The target is a DUF4829 domain-containing protein from Bacillaceae, or possibly one domain of it.

Target sequence: MGGLRVGEPKQAVEFWILGVNNRSGAIQYTMLSPSLQEKTRSKFEETRWITGQSSPSVNNFRLTNEEKLNESKRRYTVKYDVESSTQNLVSGQKIIIVEKNLEPFKENWFISSITTKYNEWEAFTPAETVLK

The site is a largely hydrophobic helical surface bordered by loops and charged side chains. A 94-residue minibinder meets it mainly through helices 1 and 4.

Starting binder: SYKEAWKGADKDLKILSKAMGLDPNKIRKAFLEVLKRAGYDKNKLDEGFRKEAKRAIDEIGKEKGLSEKEISLLFKVLRVFLAYMQKAQRKANQ

Predicted structure:
């Protein structure tokens, strides 16, 4: 009954947000599926593992929706507000897919995609893809 | 390098410890013992090492009476540490 502790699938999202808010690429990276890790590692290395939101502060991340797509796949909606010094808050959104590792004795949920809605500037990290 | 990997791992250990309400000094001491027991060698971070490190976390957790929260954090620290060390492993494989 292997060494990693299986948590709730939303735990992957929560630790990913922690990594974003603390600009730790390594924390973000370890929440990603092996496939997504391989695709993004060179970009994380280019940042020297320091990547995430720094300014303006985006500190109101909240999971607003959880959808069970099937037994091994969950879809999370994460909303956040971007503070403008001269304007009202602008709301942003990310869609995060979390998948369970289906191999025996691998018991973790991992992020398989992160889709950032609307604008390129809202993609804070290497693992994000923008969808308008 | 080992120095860079350790600096990154220690920084993230502090971040994760604080987020989980745990003492980073206690976790650091336990993690270093995990590496020692697993036979850590910066030039040989293969599946064998990964298995031994995971086993060592469970063993040390029992020996020191660590909470489930502390044990979970050690696993996260191990994963973060290995992420920083992957650069050296990837270069050797290319």
């Amino acid at each position: 009954m292997g060494g990693l502790r299986v948590g709730e699938p939303k735990q992957a999202v929560e630790f990913w947000i922690l990594g974003v808010n603390n600009r730790s690429g390594a924390i973000q990276y370890t929440m990603l599926s092996p496939s997504l890790q391989e695709k993004t590692r060179s970009k994380f290395e280019e940042t020297r593992w320091i990547t995430g939101q720094s300014s303006p502060s985006v500190n109101n991340f909240r999971l607003t929706n959880e959808e069970k797509l099937n037994e091994s796949k969950r879809r999370y909606t994460v909303k956040y507000d971007v503070e403008s010094s001269t304007q009202n808050l602008v709301s942003g959104q990310k869609i995060i897919i979390v998948e369970k590792n289906l191999e025996p004795f691998k018991e973790n949920w991992f992020i398989s995609s992160i889709t950032t809605k609307y604008n390129e500037w809202e993609a804070f990290t290497p693992a994000e893809t923008v969808l308008k | 390098s080992y120095k860079e990997a350790w600096k990154g791992a220690d920084k993230d250990l502090k971040i994760l410890s604080k987020a989980m309400g745990l003492d980073p000094n206690k976790i650091r001491k336990a993690f270093l013992e995990v590496l020692k027991r697993a036979g850590y060698d910066k030039n040989k971070l293969d599946e064998g090492f990964r298995k031994e490190a995971k086993r060592a976390i469970d063993e040390i957790g029992k020996e020191k009476g660590l909470s489930e929260k502390e044990i979970s954090l050690l696993f996260k620290v191990l994963r973060v540490f290995l992420a920083y060390m992957q650069k050296a492993q990837r270069k050797a494989n290319q």

Binder helix 1 lies against target Phe15, Leu18 and Ile27, while helix 4 crosses target Ala26, Tyr29, Thr30 and Trp49. Every structure and outcome here is computed, and none is measured. Each candidate mutates the working design, meaning the best binder so far.

Problem: E68R reverses a charge in binder helix 4, where Glu68 has no lasting target contact. Does predicted binding go up, go down or stay flat?

Solution: Flat, so the working design stands. The arginine touches target Arg5, where like-charge repulsion may offset the added packing.

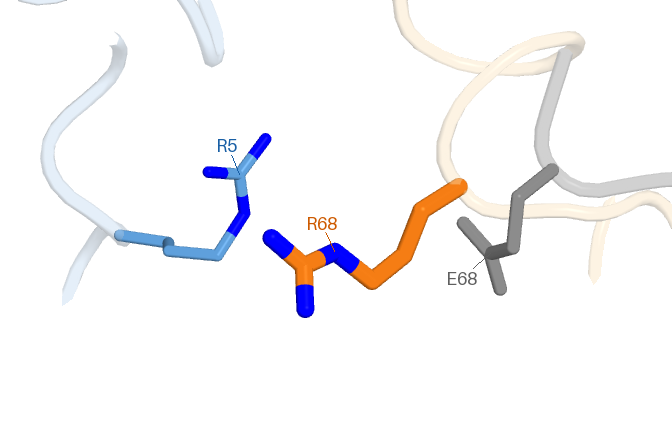
E68R beside target Arg5, with the old side chain gray, the new one orange and the target blue. Each close-up shows one of several predicted models, with close polar atoms joined by dashes; some don't hold up in repeat predictions, and the text doesn't count them.

Problem: K76F replaces a helix 4 lysine lying on target Phe15, and V80L enlarges a valine touching target Ala26, Ile27 and Thr30. Is the predicted effect on affinity positive, negative or null?

Solution: Strongly negative, and both are dropped. The phenylalanine meets target Leu4, Thr30 and Met31 instead of Phe15, while the leucine loses Thr30. Added bulk may unseat the helix, though either mutation could be responsible.

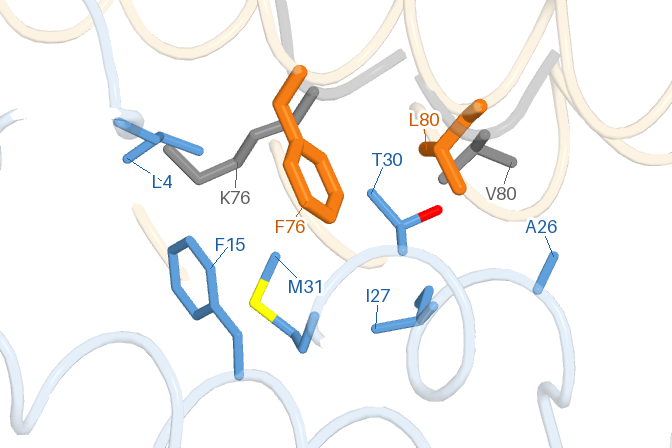
K76F and V80L with target Leu4, Phe15, Ala26, Ile27, Thr30 and Met31.

Problem: D58L replaces a helix 3 aspartate salt-bridged to target Arg5. In helix 4, F75I and K76Q change residues touching target Arg5 and Phe15, respectively. How does this candidate compare with the working design?

Solution: It is predicted to bind comparably and is set aside. Neither Leu58 nor Ile75 holds a target contact, but binder Gln76 touches target Phe15 and Met31, and binder Arg79 hydrogen-bonds to target Asn108. Gains and losses may balance.

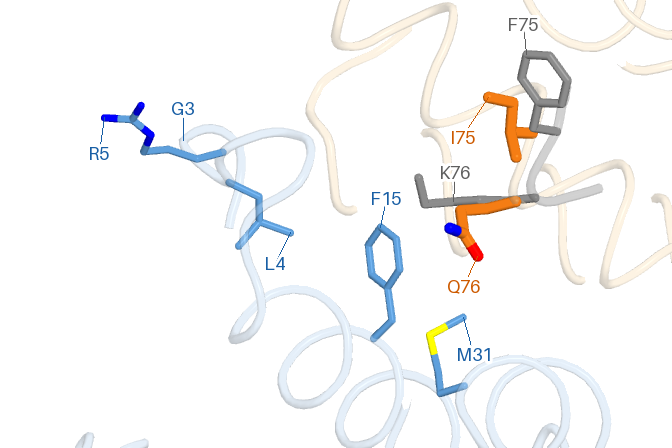
K76Q and F75I near target Arg5, Phe15 and Met31.

Problem: K54L changes a helix 3 lysine with no regular partner. K76I and V80F alter the residues covering target Phe15, Ala26, Ile27 and Thr30. Does the set improve predicted binding, or is it a liability?

Solution: It is a liability and is discarded. Binder Leu54 reaches target Met1, binder Ile76 shifts to target Leu4, and hydrogen bonds appear elsewhere. However, binder Phe80 retains only target Ala26, suggesting that a ring fits poorly in the valine's space.

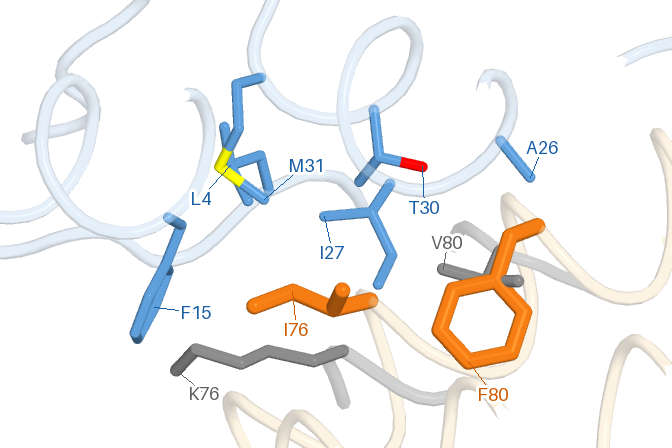
K76I and V80F with target Leu4, Phe15, Ala26, Ile27 and Thr30.

Problem: E68D shortens the unpartnered glutamate, and V80R puts a charge where valine meets target Ala26, Ile27 and Thr30. What is your call: keep, cut or indifferent?

Solution: Cut; predicted binding worsens sharply. No reliable pose emerges, so the new contacts are unknown. Burying a long, charged arginine in a mostly nonpolar patch is a plausible cause.

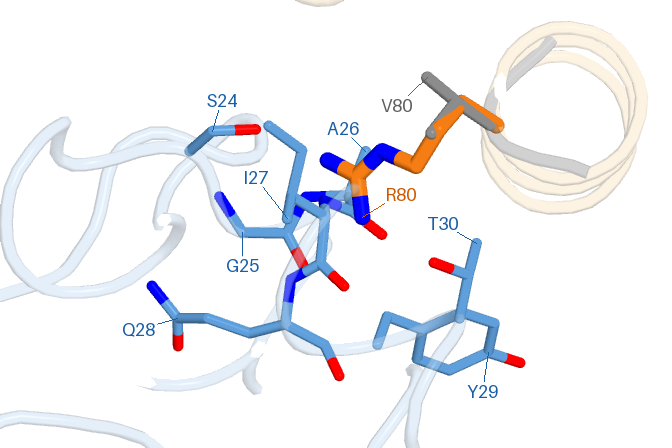
V80R laid onto the earlier design's pose, beside target Ala26, Ile27 and Thr30.

Problem: A9V enlarges a helix 1 alanine that makes no persistent contact. Y84I replaces a helix 4 ring resting on target Ala26 and Trp49. Is predicted binding up, down or flat?

Solution: Far up, and this becomes the working design. Binder Val9 stays off the target, the isoleucine keeps only target Ala26, and the backbone of binder Ala83 gains a hydrogen bond to target Arg41. These small shifts do not explain so large a gain, and neither mutation can take sole credit.

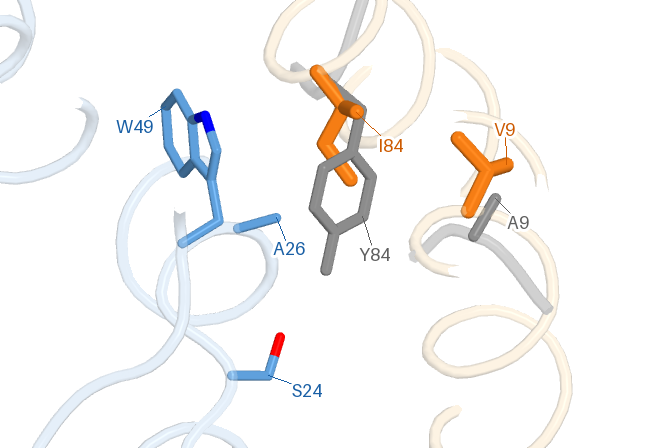
Y84I and A9V with target Ser24, Ala26 and Trp49.

Problem: In helix 1, D12H replaces an aspartate that hydrogen-bonds to target Ser24 and touches Ile27. L16F enlarges a leucine against target Phe15 and Ile27. Is the computed effect on affinity positive, negative or null?

Solution: Strongly negative, so neither is retained. The candidate cannot be placed with confidence. Losing the hydrogen bond, crowding target Ile27 with rings, or both could account for this.

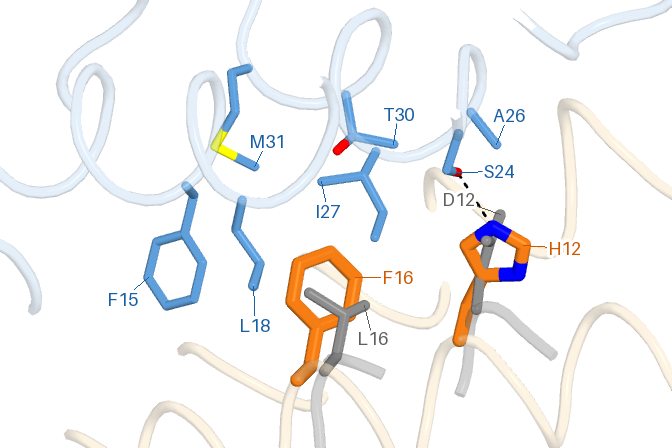
D12H and L16F near target Phe15, Ser24 and Ile27.

Problem: D58L now comes alone. In the current working design, binder Asp58 forms a salt bridge with target Lys106. How does the candidate compare?

Solution: It is predicted to bind better and becomes the working design. The leucine rests on target Phe105, and covering that ring may be worth more than an exposed ion pair. The earlier neutral result with D58L involved other mutations and a different neighboring target residue.

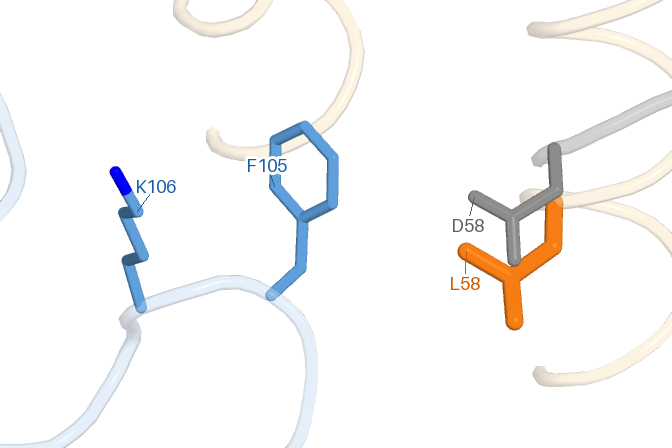
D58L beside target Phe105 and Lys106.

Problem: A19L and I71Y enlarge residues touching target Leu18 and Phe105, respectively. A83G strips the methyl from an alanine that meets target Tyr29 and Trp49 and bonds through its backbone to Arg41. Is this a predicted improvement or a liability?

Solution: A severe liability, and all three are dropped. Without a trustworthy pose, the cause is uncertain. The larger residues may crowd the interface, and glycine may loosen helix 4.

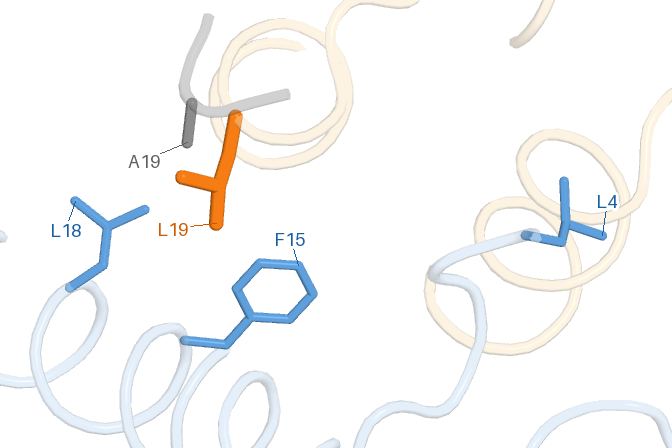
A19L with target Leu4, Phe15 and Leu18.

Problem: Q86Y replaces a helix 4 glutamine that now only grazes target Arg41. Keep, cut or indifferent?

Solution: Indifferent; predicted binding is flat, and glutamine stays. Tyrosine makes similarly marginal contact, so its ring probably finds little surface to cover.

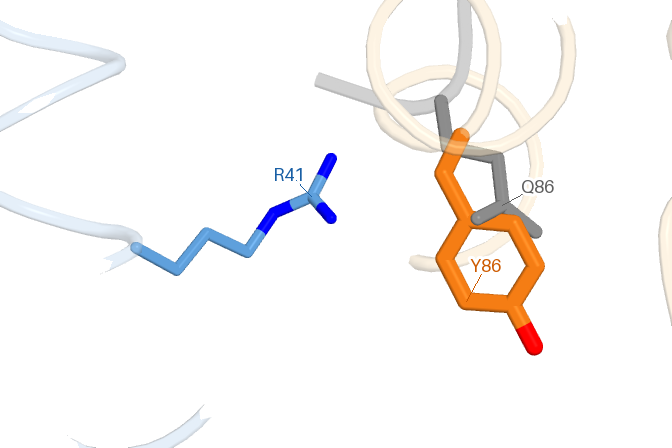
Q86Y beside target Arg41.

Problem: A19V modestly enlarges the helix 1 alanine on target Leu18. Does modelled binding go up, go down or stay flat?

Solution: Flat, and alanine remains. Valine reaches target Phe15 as well as Leu18, and binder Arg90 no longer sits close to target Arg41. The position seems to tolerate a little extra bulk without profiting from it.

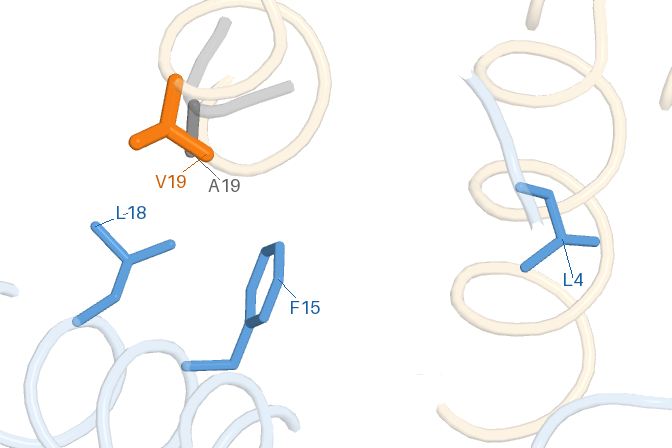
A19V with target Leu4, Phe15 and Leu18.

Problem: In helix 4, I84Y restores tyrosine where isoleucine touches target Ala26, K87S shortens a lysine lying on target Glu45, and K91R changes an unpartnered lysine. Is the predicted effect on affinity positive, negative or null?

Solution: Positive, and all three enter the working design. The tyrosine regains target Trp49, the serine hydrogen-bonds to target Glu45 and Trp49, and the arginine lies against target Arg48 despite their like charges. A closer fit around Trp49 may outweigh the loss of binder Ala83's backbone bond, but the individual contributions are not separated.

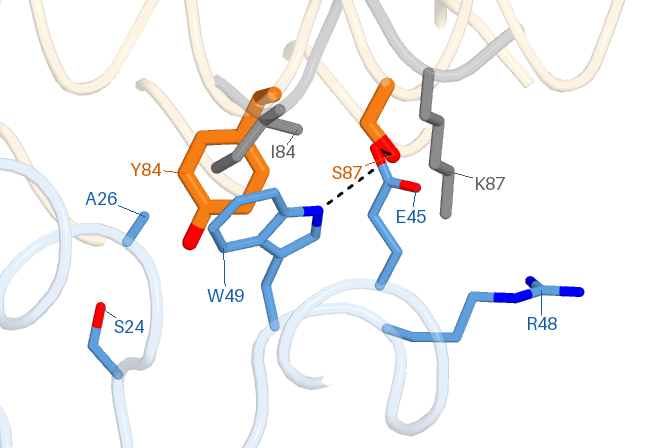
K87S and I84Y with target Ala26, Glu45, Arg48 and Trp49.

Problem: N43K changes a binder loop residue with no stable target contact, and R91A removes the arginine against target Arg48. How does this candidate compare with the working design?

Solution: It is expected to bind comparably and is not adopted. Neither new residue engages the target, though binder Leu58 regains contact with target Phe105. Binder Arg91 seems dispensable, perhaps because its packing and repulsion disappear together.

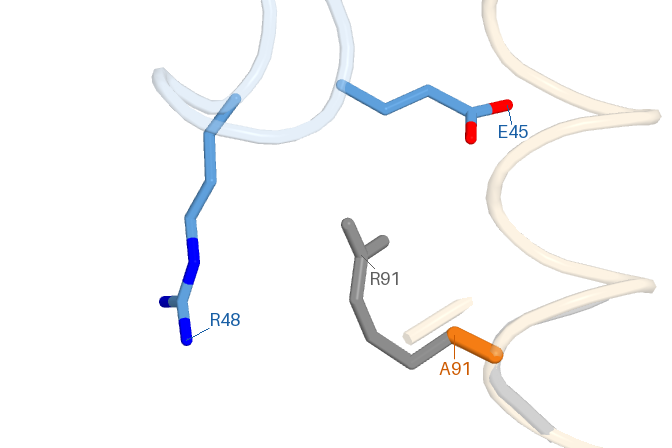
R91A near target Glu45 and Arg48.

Problem: S87F puts a ring in place of the serine hydrogen-bonded to target Glu45 and Trp49. Does it improve predicted binding, or is it a liability?

Solution: Neither, so serine stays. The phenylalanine covers target Glu45, Arg48 and Trp49, while binder Arg91 loses its packing and hydrogen bonds form elsewhere. These new contacts may make up for the serine's lost bonds.

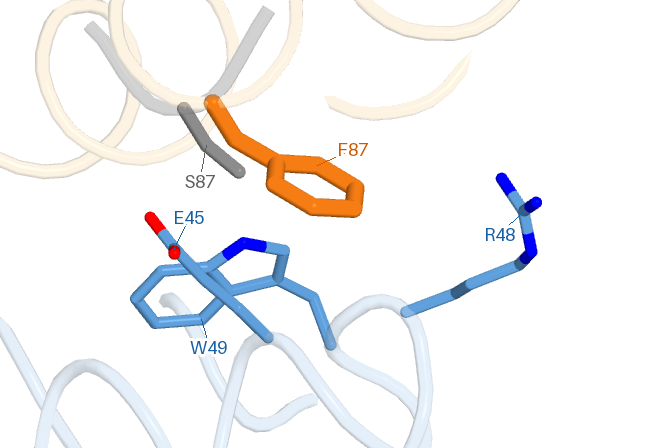
S87F with target Glu45, Arg48 and Trp49.

Problem: A30L enlarges an alanine in binder helix 2, away from the target. Keep, cut or indifferent?

Solution: Indifferent; computed binding is flat, and the working design is unchanged. Leucine does not reach the target either, which probably explains the result.

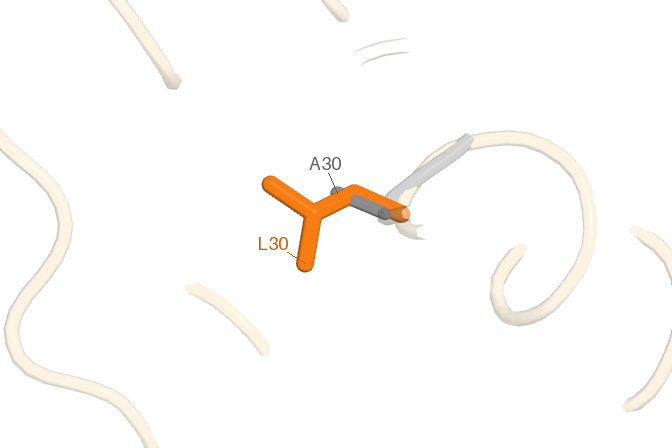
A30L, with no target residue near enough to draw.

Problem: D12F replaces the helix 1 aspartate that bonds to target Ser24 and touches Ile27. Is predicted binding up, down or flat?

Solution: Far down, so aspartate stays. The ring meets target Ala26, Ile27 and Thr30 but cannot supply the hydrogen bond. Binder Leu16, Ala19 and Lys54 also lose target Ile27, Leu18 and Glu103, respectively. Together with the D12H candidate, this suggests that a ring here disturbs the seating of helix 1.

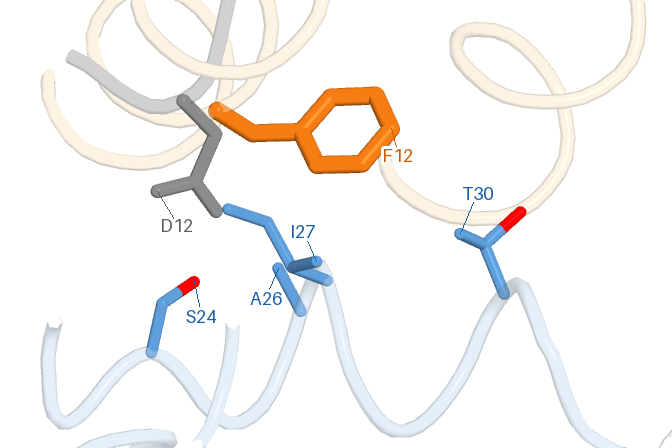
D12F with target Ser24, Ala26, Ile27 and Thr30.

Problem: In helix 4, I71F replaces the isoleucine on target Phe105, and A83K lengthens the alanine against target Tyr29 and Trp49. Is the modelled effect on affinity positive, negative or null?

Solution: Strongly negative, and both are rejected. The phenylalanine loses the target, while the lysine keeps alanine's partners but brings positive charge near target Arg41. Binder Lys54, Arg79 and Val80 also lose contacts, although binder Arg91 gains a salt bridge to target Glu45. Poor fit at either position, or repulsion, could be responsible.

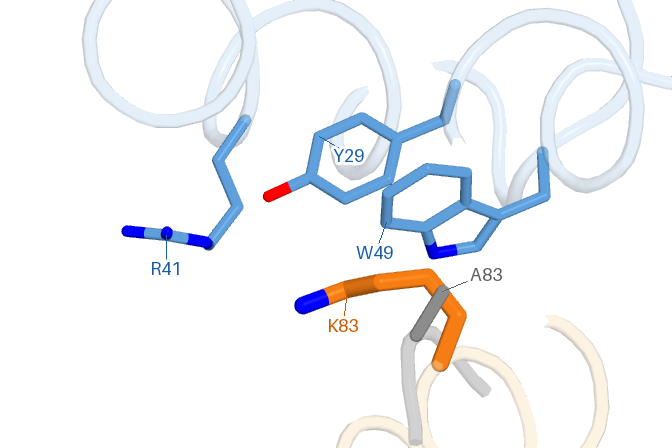
A83K with target Tyr29, Arg41 and Trp49.

The best design overall carries A9V, D58L, K87S and K91R, with binder Tyr84 restored. It is predicted to bind far better than the start, and its interface is modelled with confidence.

Final binder: SYKEAWKGVDKDLKILSKAMGLDPNKIRKAFLEVLKRAGYDKNKLDEGFRKEAKRAILEIGKEKGLSEKEISLLFKVLRVFLAYMQSAQRRANQ

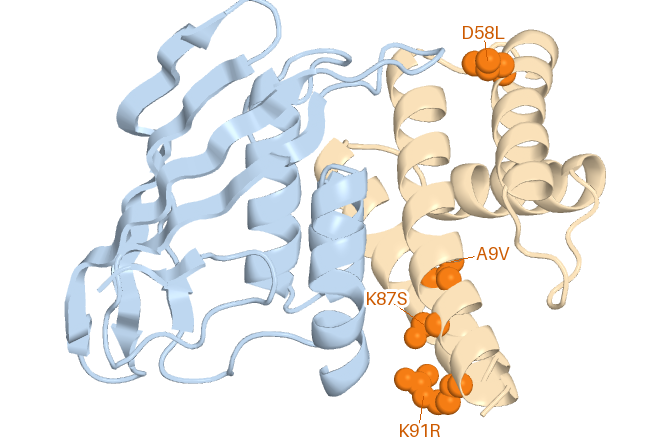
The final complex, with the target pale blue, the binder pale orange and side chains that differ from the start as orange spheres.

The predictions favor compact side chains at the center of this interface. Binder Val80 sits on target Ala26, Ile27 and Thr30, and binder Ala83 on target Tyr29 and Trp49. Nonpolar binder Ile15, Leu16, Ala19 and Met20 cover the patch around target Phe15, Leu18 and Ile27, while the short, polar binder Asp12 bonds to target Ser24.

At the edges, the favored design matches the local chemistry. Binder Ile71 and Phe75 cover target Phe105, and leucine is preferred at binder position 58, although its contact comes and goes. Binder Lys76 and Arg79 pair with target Glu107, and binder Lys54 and Glu68 with target Glu103 and Lys106. Beside target Trp49, binder position 87 accepts serine or phenylalanine.

The predictions argue against a ring at binder position 12 and, with less certainty because other mutations came along, against enlarging Val80, putting rings at 16 or 71, or replacing Ala83 with glycine or lysine.